# Reviewing a minibinder for a Gluconobacter japonicus restriction endonuclease

A phenylalanine on a target helix, with an alanine and a histidine close by, marks this site on a restriction endonuclease from Gluconobacter japonicus. The structures and binding effects described here all come from computation, not experiment.

Target sequence: MLMMIPNVKTGLDFERYCFEQLQKRGWNVRHIGAVGDFGCDLLATTGKSVVAIQCKYYSKSVGPKCVQEVFASLHYHRATHAAVVCNSGFTAACRKLAAATNVALVEADNLGSLTERLGVDADGIRRTPGVKRACIHCRQPIRVPLEGKPLRLRCTFCWEEGIYDRDGGEPLPAKRSIKKPPGAGGL

Starting binder, 63 residues: QRKYKNLDRSVVLSVFDSFMKGAPKNIDLKEARKLKRKIKKAKKSELDKLMNDVMKLMTKYYQ

Predicted starting complex, target first:
């Protein structure tokens, strides 16, 4: 199934989308540049868990090579877990290898369930649980961490910022709109 | 033939050993034991090829 993600047209856009979705959910995320040849795009940390992540933006189902690569990167980076995130589906061969190597296969719209898919300790990340809310600008669903103070969040769909309460009170718009950075296409 | 930065024997062994824990029951154990012996004795210059051999082993049974 091919997922439609606003403002994502390239693999680099998709890596950024995954980075932002994970960061929003309380992961400490590091973008891995040209580190080795294993194809790891992100390292996401929460509590004691370190997840090596490869992001695949494909028009067709993803094959087993990505599992092979991220599994090696898990050991290279001394991570605790590995995942492949894609906008499409996975082939049968991919699913079989992932099961044999304990690599999580995640479709991009399921990034919110990454901890459950990995079986990581909920105590390691549970201090920032979240709820799904409509963005105050575009009304697309966004995840808002439950914290003791209002949280300033940027919507990954429309890029507008808003201030969200922990208790579901009315969100407030930010004082000014912030457009995408220059060089990202201006939309 | 992939080339890897800062590859050492412990990384190659970690990948191999971890894969073997979940490997299919019909895996060629003779091939796997031979590969592990090569990794244990490898010089640094041989580790890139051996990691590629481990990668080939990982996908051989999942086409």
């Amino acid at each position: 199934m091919l997922m439609m993600i606003p403002n994502v047209k390239t693999g680099l856009d998709f890596e950024r989308y995954c980075f932002e979705q994970l960061q929003k959910r309380g992961w400490n995320v590091r973008h891995i540049g040209a580190v080795g040849d294993f194809g790891c795009d992100l390292l996401a940390t929460t509590g004691k868990s370190v997840v090596a992540i490869q992001c695949k933006y494909y028009s067709k189902s993803v094959g087993p090579k990505c599992v092979q690569e991220v599994f090696a990167s898990l050991h290279y980076h001394r991570a605790t877990h590995a995942a492949v995130v894609c906008n499409s589906g996975f082939t049968a061969a991919c699913r079989k290898l992932a099961a044999a190597t304990n690599v999580a296969l995640v479709e991009a719209d399921n990034l919110g369930s990454l901890t459950e898919r990995l079986g990581v300790d909920a105590d390691g990340i549970r201090r920032t649980p979240g709820v799904k809310r409509a963005c105050i600008h575009c009304r697309q669903p966004i995840r808002v961490p439950l914290e003791g103070k209002p949280l300033r969040l940027r919507c990954t769909f429309c890029w507008e910022e808003g201030i969200y309460d922990r208790d579901g009170g009315e969100p407030l718009p930010a004082k000014r709109s912030i457009k995408k950075p220059p060089g990202a296409g201006g939309l | 033939q992939r080339k890897y930065k800062n590859l050492d024997r412990s990384v190659v062994l970690s990948v191999f050993d971890s894969f073997m824990k979940g490997a299919p029951k019909n895996i060629d154990l003779k091939e796997a034991r031979k590969l592990k012996r090569k990794i244990k004795k490898a010089k640094k210059s041989e580790l890139d090829k051996l990691m590629n051999d481990v990668m080939k082993l990982m996908t051989k049974y999942y086409q």

That phenylalanine is the target's F71. The binder's first helix lies against target F71, A72, H75 and Y76, while its third helix meets Q68, F71 and A72. Its N-terminal loop reaches target F38, and its C-terminal loop covers K96, L97 and A100. Each mutant is made from, and compared with, the best design so far, called the template.

## V15T

Replacing V15 with threonine strengthens the modelled interaction. Both side chains sit in the binder's first helix against target F71, A72 and H75, and binder V11 now also reaches H75. Threonine keeps valine's branched shape but trades a methyl for a hydroxyl, which may suit a spot bordered by histidine. T15 joins the template.

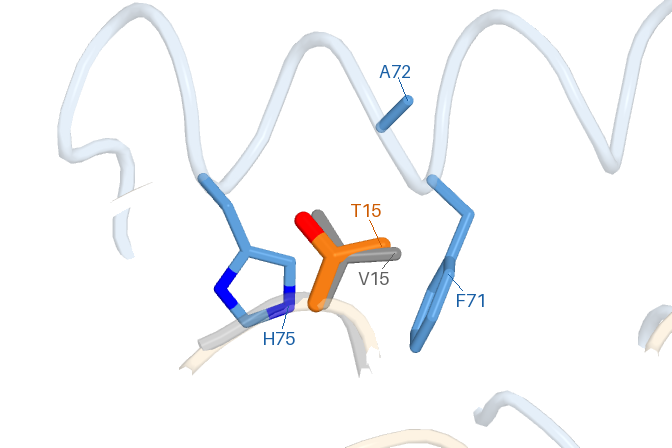
V15T beside target F71, A72 and H75, with the old side chain gray, the new one orange and target residues blue. The close-ups each come from a single predicted structure, whose polar contacts are dashed; some don't hold up in repeat predictions, and the text doesn't count them.

## G22S

With G22S, the modelled interaction gets weaker. The glycine, in the first helix, only grazes target A100, whereas serine hydrogen-bonds to that residue's backbone. The new bond may not repay the cost of burying a hydroxyl, and G22 stays.

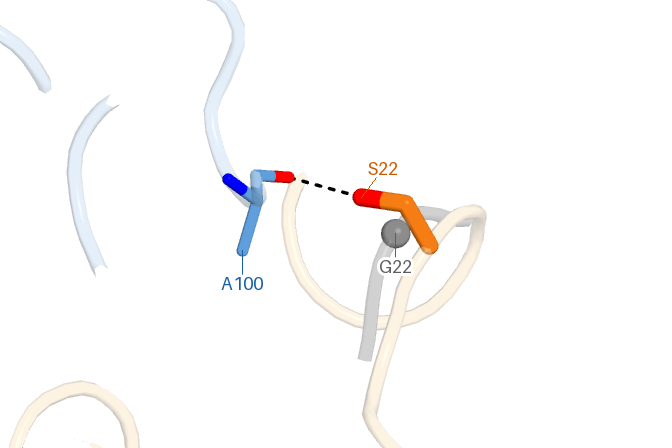
G22S next to target A100.

## T15Q

T15Q makes the modelled interaction much weaker. Threonine fits against target F71, A72 and H75, but with glutamine the binder has no reliable placement. A long polar side chain is probably hard to accommodate there.

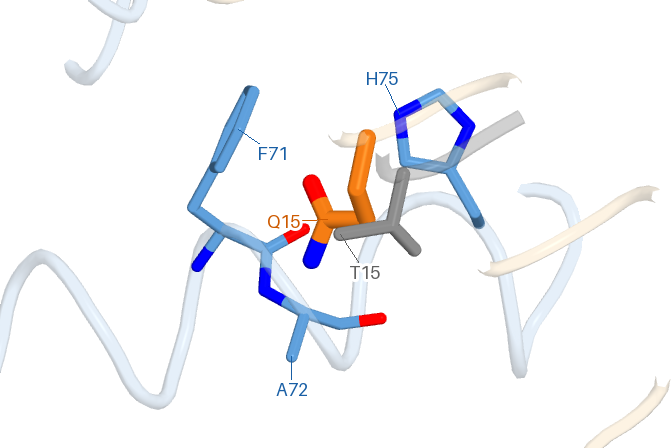
T15Q with target F71, A72 and H75.

## S18N and M55L

Together, S18N and M55L weaken the modelled interaction. In the first helix, N18 gives up serine's contact with target F71 to touch and hydrogen-bond with H75. In the third, L55 keeps its backbone hydrogen bond and contact with target Q68 but loses A72. Binder R2 picks up a contact with target E69. Either replacement could be responsible, and neither is kept.

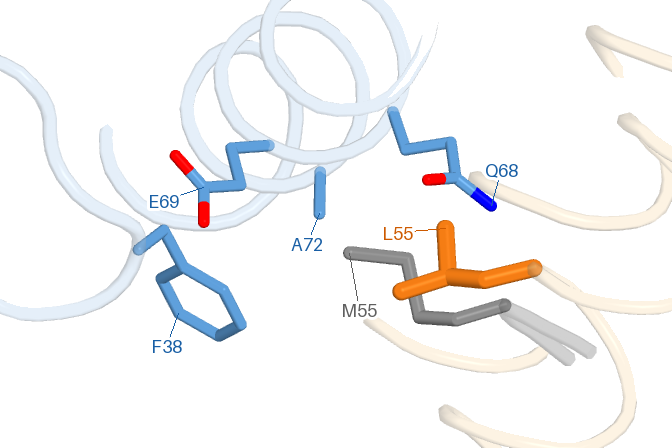
M55L among target F38, Q68, E69 and A72.

## N6P and F19M

The modelled interaction is far weaker in the mutant combining N6P and F19M, and its position on the target is uncertain. In the template, loop residue N6 brushes target Y76, and F19 in the first helix rests against F71. Proline restricts the loop and methionine removes an aromatic pairing, but their effects cannot be separated.

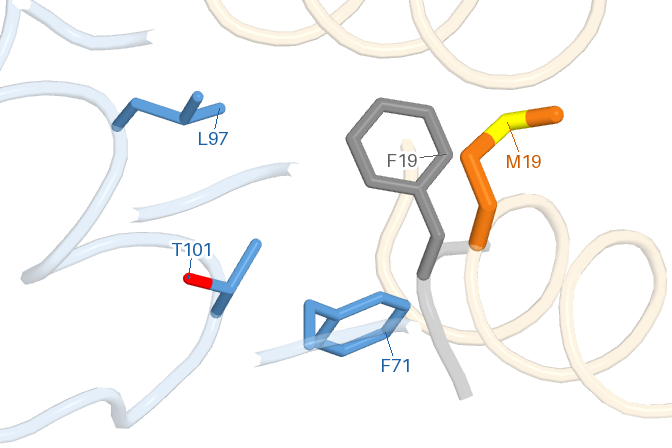
F19M near target F71, L97 and T101.

## D8E

D8E leaves the modelled interaction about the same. Aspartate in the binder's N-terminal loop hardly reaches target R78, while the longer glutamate forms a salt bridge with it. Competition from water may explain why the pairing adds so little. The template keeps D8.

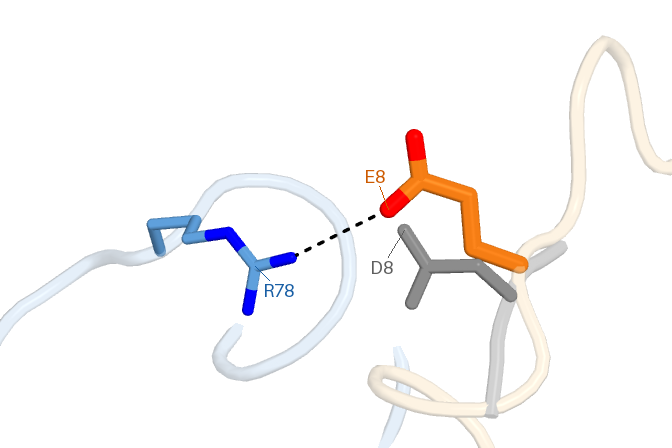
D8E alongside target R78.

## T15I

Isoleucine in place of T15 gives a weaker modelled interaction. It touches the same target residues, F71, A72 and H75. Binder S18 gains a hydrogen bond to H75, while binder V11 loses contact with that histidine. The extra bulk may shift the helix, so T15 remains.

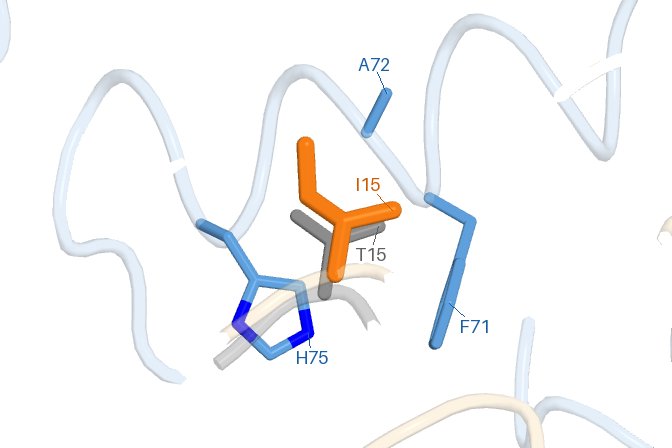
T15I against target F71, A72 and H75.

## S18N and K56L

Pairing S18N with K56L sharply weakens the modelled interaction. In the template, S18 meets target F71, and K56 in the third helix only skims Q68; the mutant has no dependable binding position. Both mutants carrying N18 fare poorly, which casts suspicion on it, although each has a second replacement.

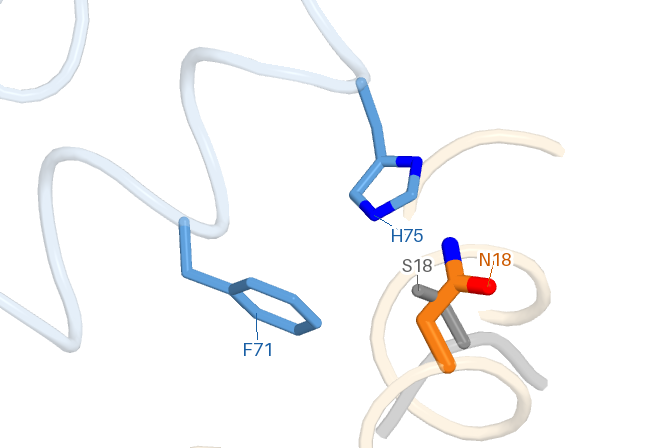
S18N near target F71 and H75.

## T15L

The modelled interaction becomes much weaker with T15L. Threonine's fit against target F71, A72 and H75 gives way to an uncertain placement of the binder. Leucine generally suits helices, so the likelier problem is room: all the larger residues tried here do worse than threonine.

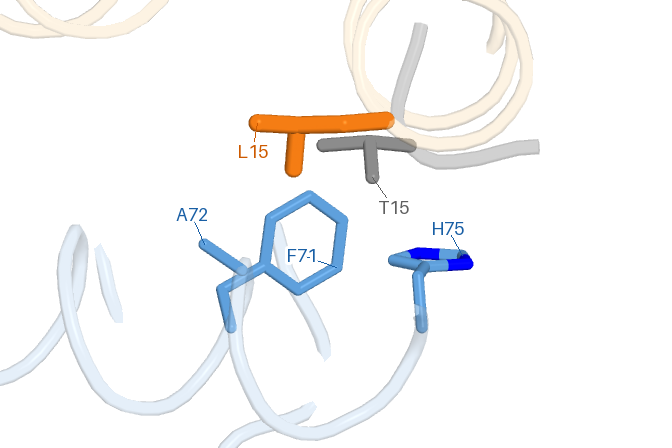
T15L beside target F71, A72 and H75.

## R2K and Y4F

R2K and Y4F jointly make the modelled interaction stronger. Both lie in the N-terminal loop. R2 forms a salt bridge with target E69 in the starting design but has no consistent partner in the template, and neither does K2. F4 retains tyrosine's contact with target F38 and adds A72, while binder M51 loses F38.

Dropping the hydroxyl may let the ring settle into a nonpolar patch, though Y4F is never tested alone. Both replacements enter the template.

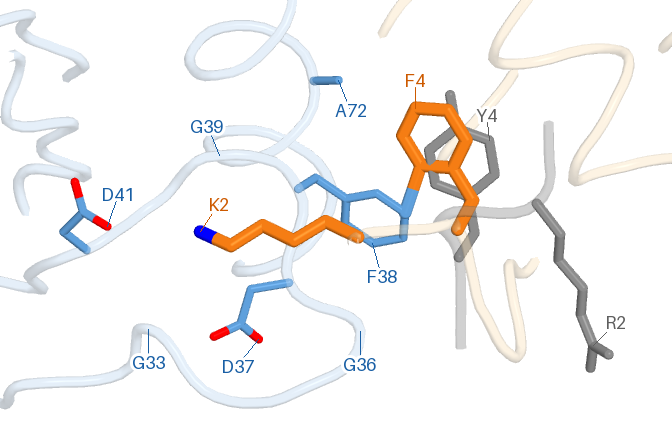
Y4F and R2K, with target residues including G36, D37, F38 and A72.

## Y62L

Changing Y62 to leucine weakens the modelled interaction. Near the binder's C-terminus, tyrosine spans target K96, L97 and A100, whereas leucine meets P64, A93 and K96. Binder Y61 takes up contact with L97, and binder S18 loses target F71. The broad ring seems to cover this surface better, and it is retained.

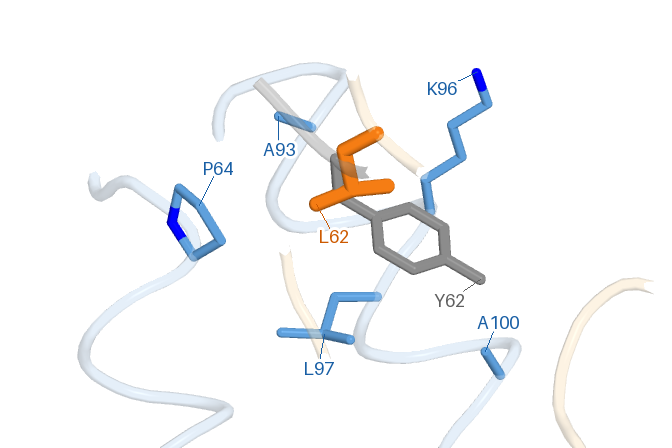
Y62L with target P64, A93, K96, L97 and A100.

## S18V

On its own, S18V leaves the modelled interaction far weaker. Serine lies against target F71, but the valine mutant cannot be placed with any certainty. Taken with the asparagine mutants, this suggests little room for anything larger than serine.

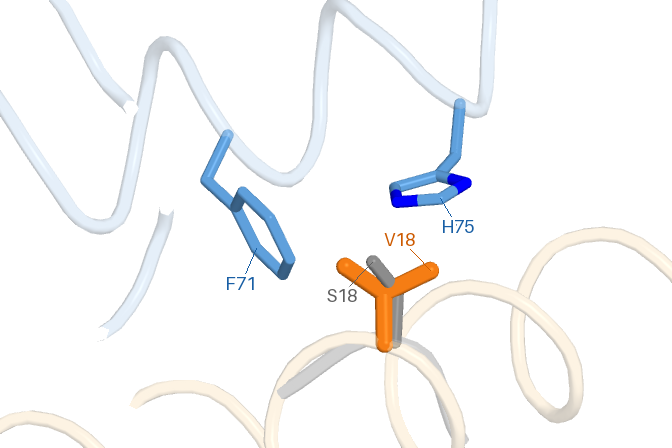
S18V, overlaid on the template's pose, near target F71 and H75.

## M55Y

The modelled interaction grows much stronger with M55Y. In this template, methionine touches only target Q68. Tyrosine contacts both Q68 and A72, and its backbone hydrogen-bonds to Q68. The large ring plausibly fills space over the small alanine.

Elsewhere, binder K5 gains a hydrogen bond to the backbone of target V35, the backbone of binder N6 bonds to target Y76, and binder T59 reaches target P64. Binder S14 loses a hydrogen bond to target H75. Y55 is carried forward.

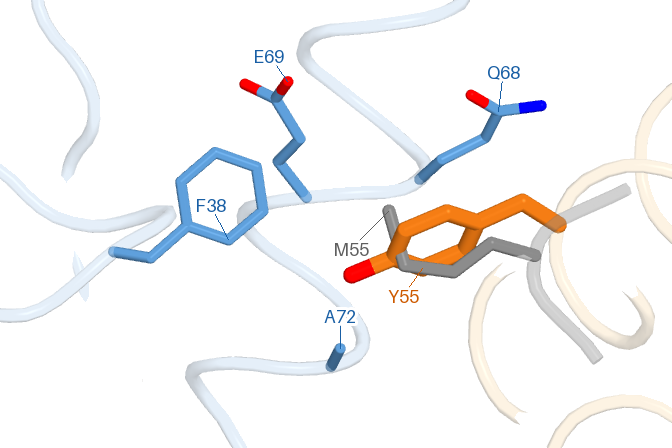
M55Y among target F38, Q68, E69 and A72.

## Y55H

Y55H greatly weakens the modelled interaction. Histidine keeps the contact and backbone hydrogen bond with target Q68, and adds a bond to that residue's backbone, but no longer reaches A72. The bonds from binder K5 and N6 to target V35 and Y76 also disappear. A smaller, more polar ring appears to be a poor substitute for tyrosine.

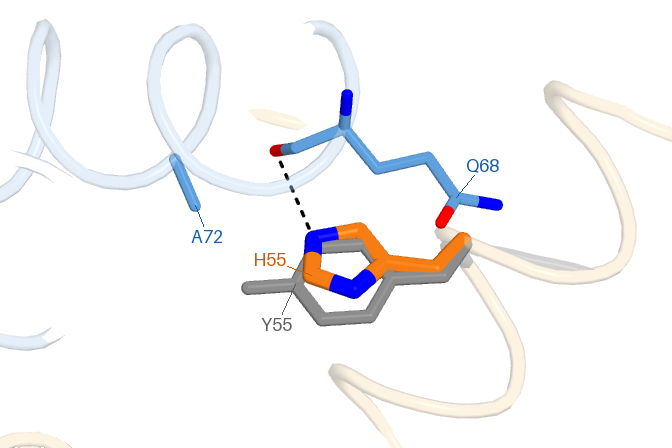
Y55H beside target Q68 and A72.

## S14N

S14N makes no appreciable difference to the modelled interaction. Either side chain rests against target H75 from the first helix. Binder K2 gains contact with target E69, while binder K5 loses its bond to target V35. The position seems to tolerate either small polar residue, and S14 stays.

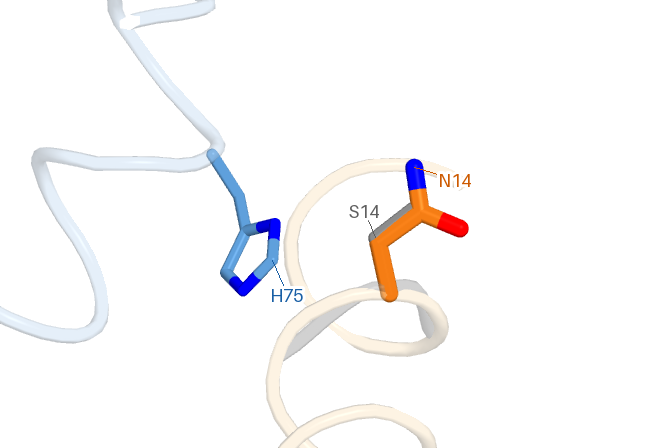
S14N next to target H75.

## L7I and Y55N

Combining L7I with Y55N produces a much weaker modelled interaction. In the binder's loop, position 7 trades a glancing contact with target Y76 for one with F38. N55 still touches target Q68 but loses the backbone hydrogen bond and A72, and binder F4 loses target A72, S73 and Y76. Losing tyrosine is the likelier cause, given Y55H, but L7I may contribute. Neither is kept.

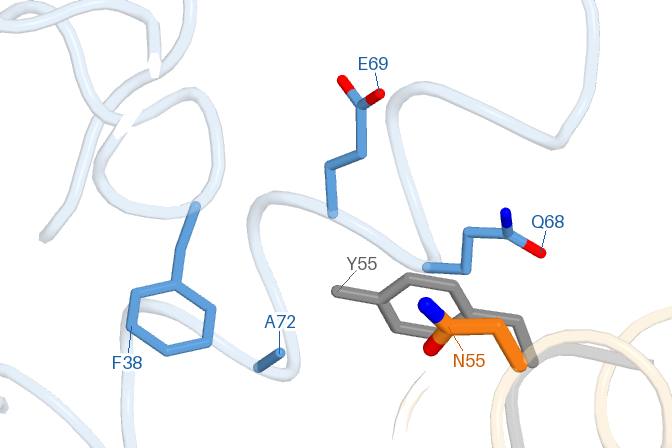
Y55N with target F38, Q68, E69 and A72.

## The resulting design

The best design carries R2K, Y4F, V15T and M55Y. Its modelled interaction is much stronger than that of the starting binder, and its interface is predicted with confidence.

Final sequence: QKKFKNLDRSVVLSTFDSFMKGAPKNIDLKEARKLKRKIKKAKKSELDKLMNDVYKLMTKYYQ

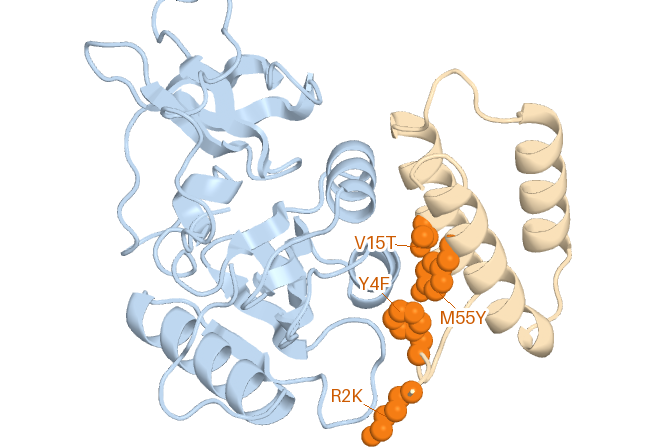
The final complex, with the target pale blue, the binder pale orange and side chains that differ from the start as orange spheres.

## What this target wants

The predictions favor small side chains where the binder's first helix meets the target: threonine at 15 against F71, A72 and H75, serine at 18 against F71, and glycine at 22 near A100.

Around that close fit, they favor aromatic rings. Binder Y55, the clearest gain, covers target Q68 and A72, and binder Y62 covers K96, L97 and A100. Binder F4 lies against target F38, A72, S73 and Y76, and binder F19 against F71 and T101, though evidence for these two comes only from paired replacements.

The modelled results argue against enlarging binder positions 15 and 18 or shrinking 55 and 62. They also give little reason to chase isolated polar contacts: the salt bridge from binder position 8 brings no predicted gain, and new hydrogen bonds from S22 and H55 accompany weaker predicted binding.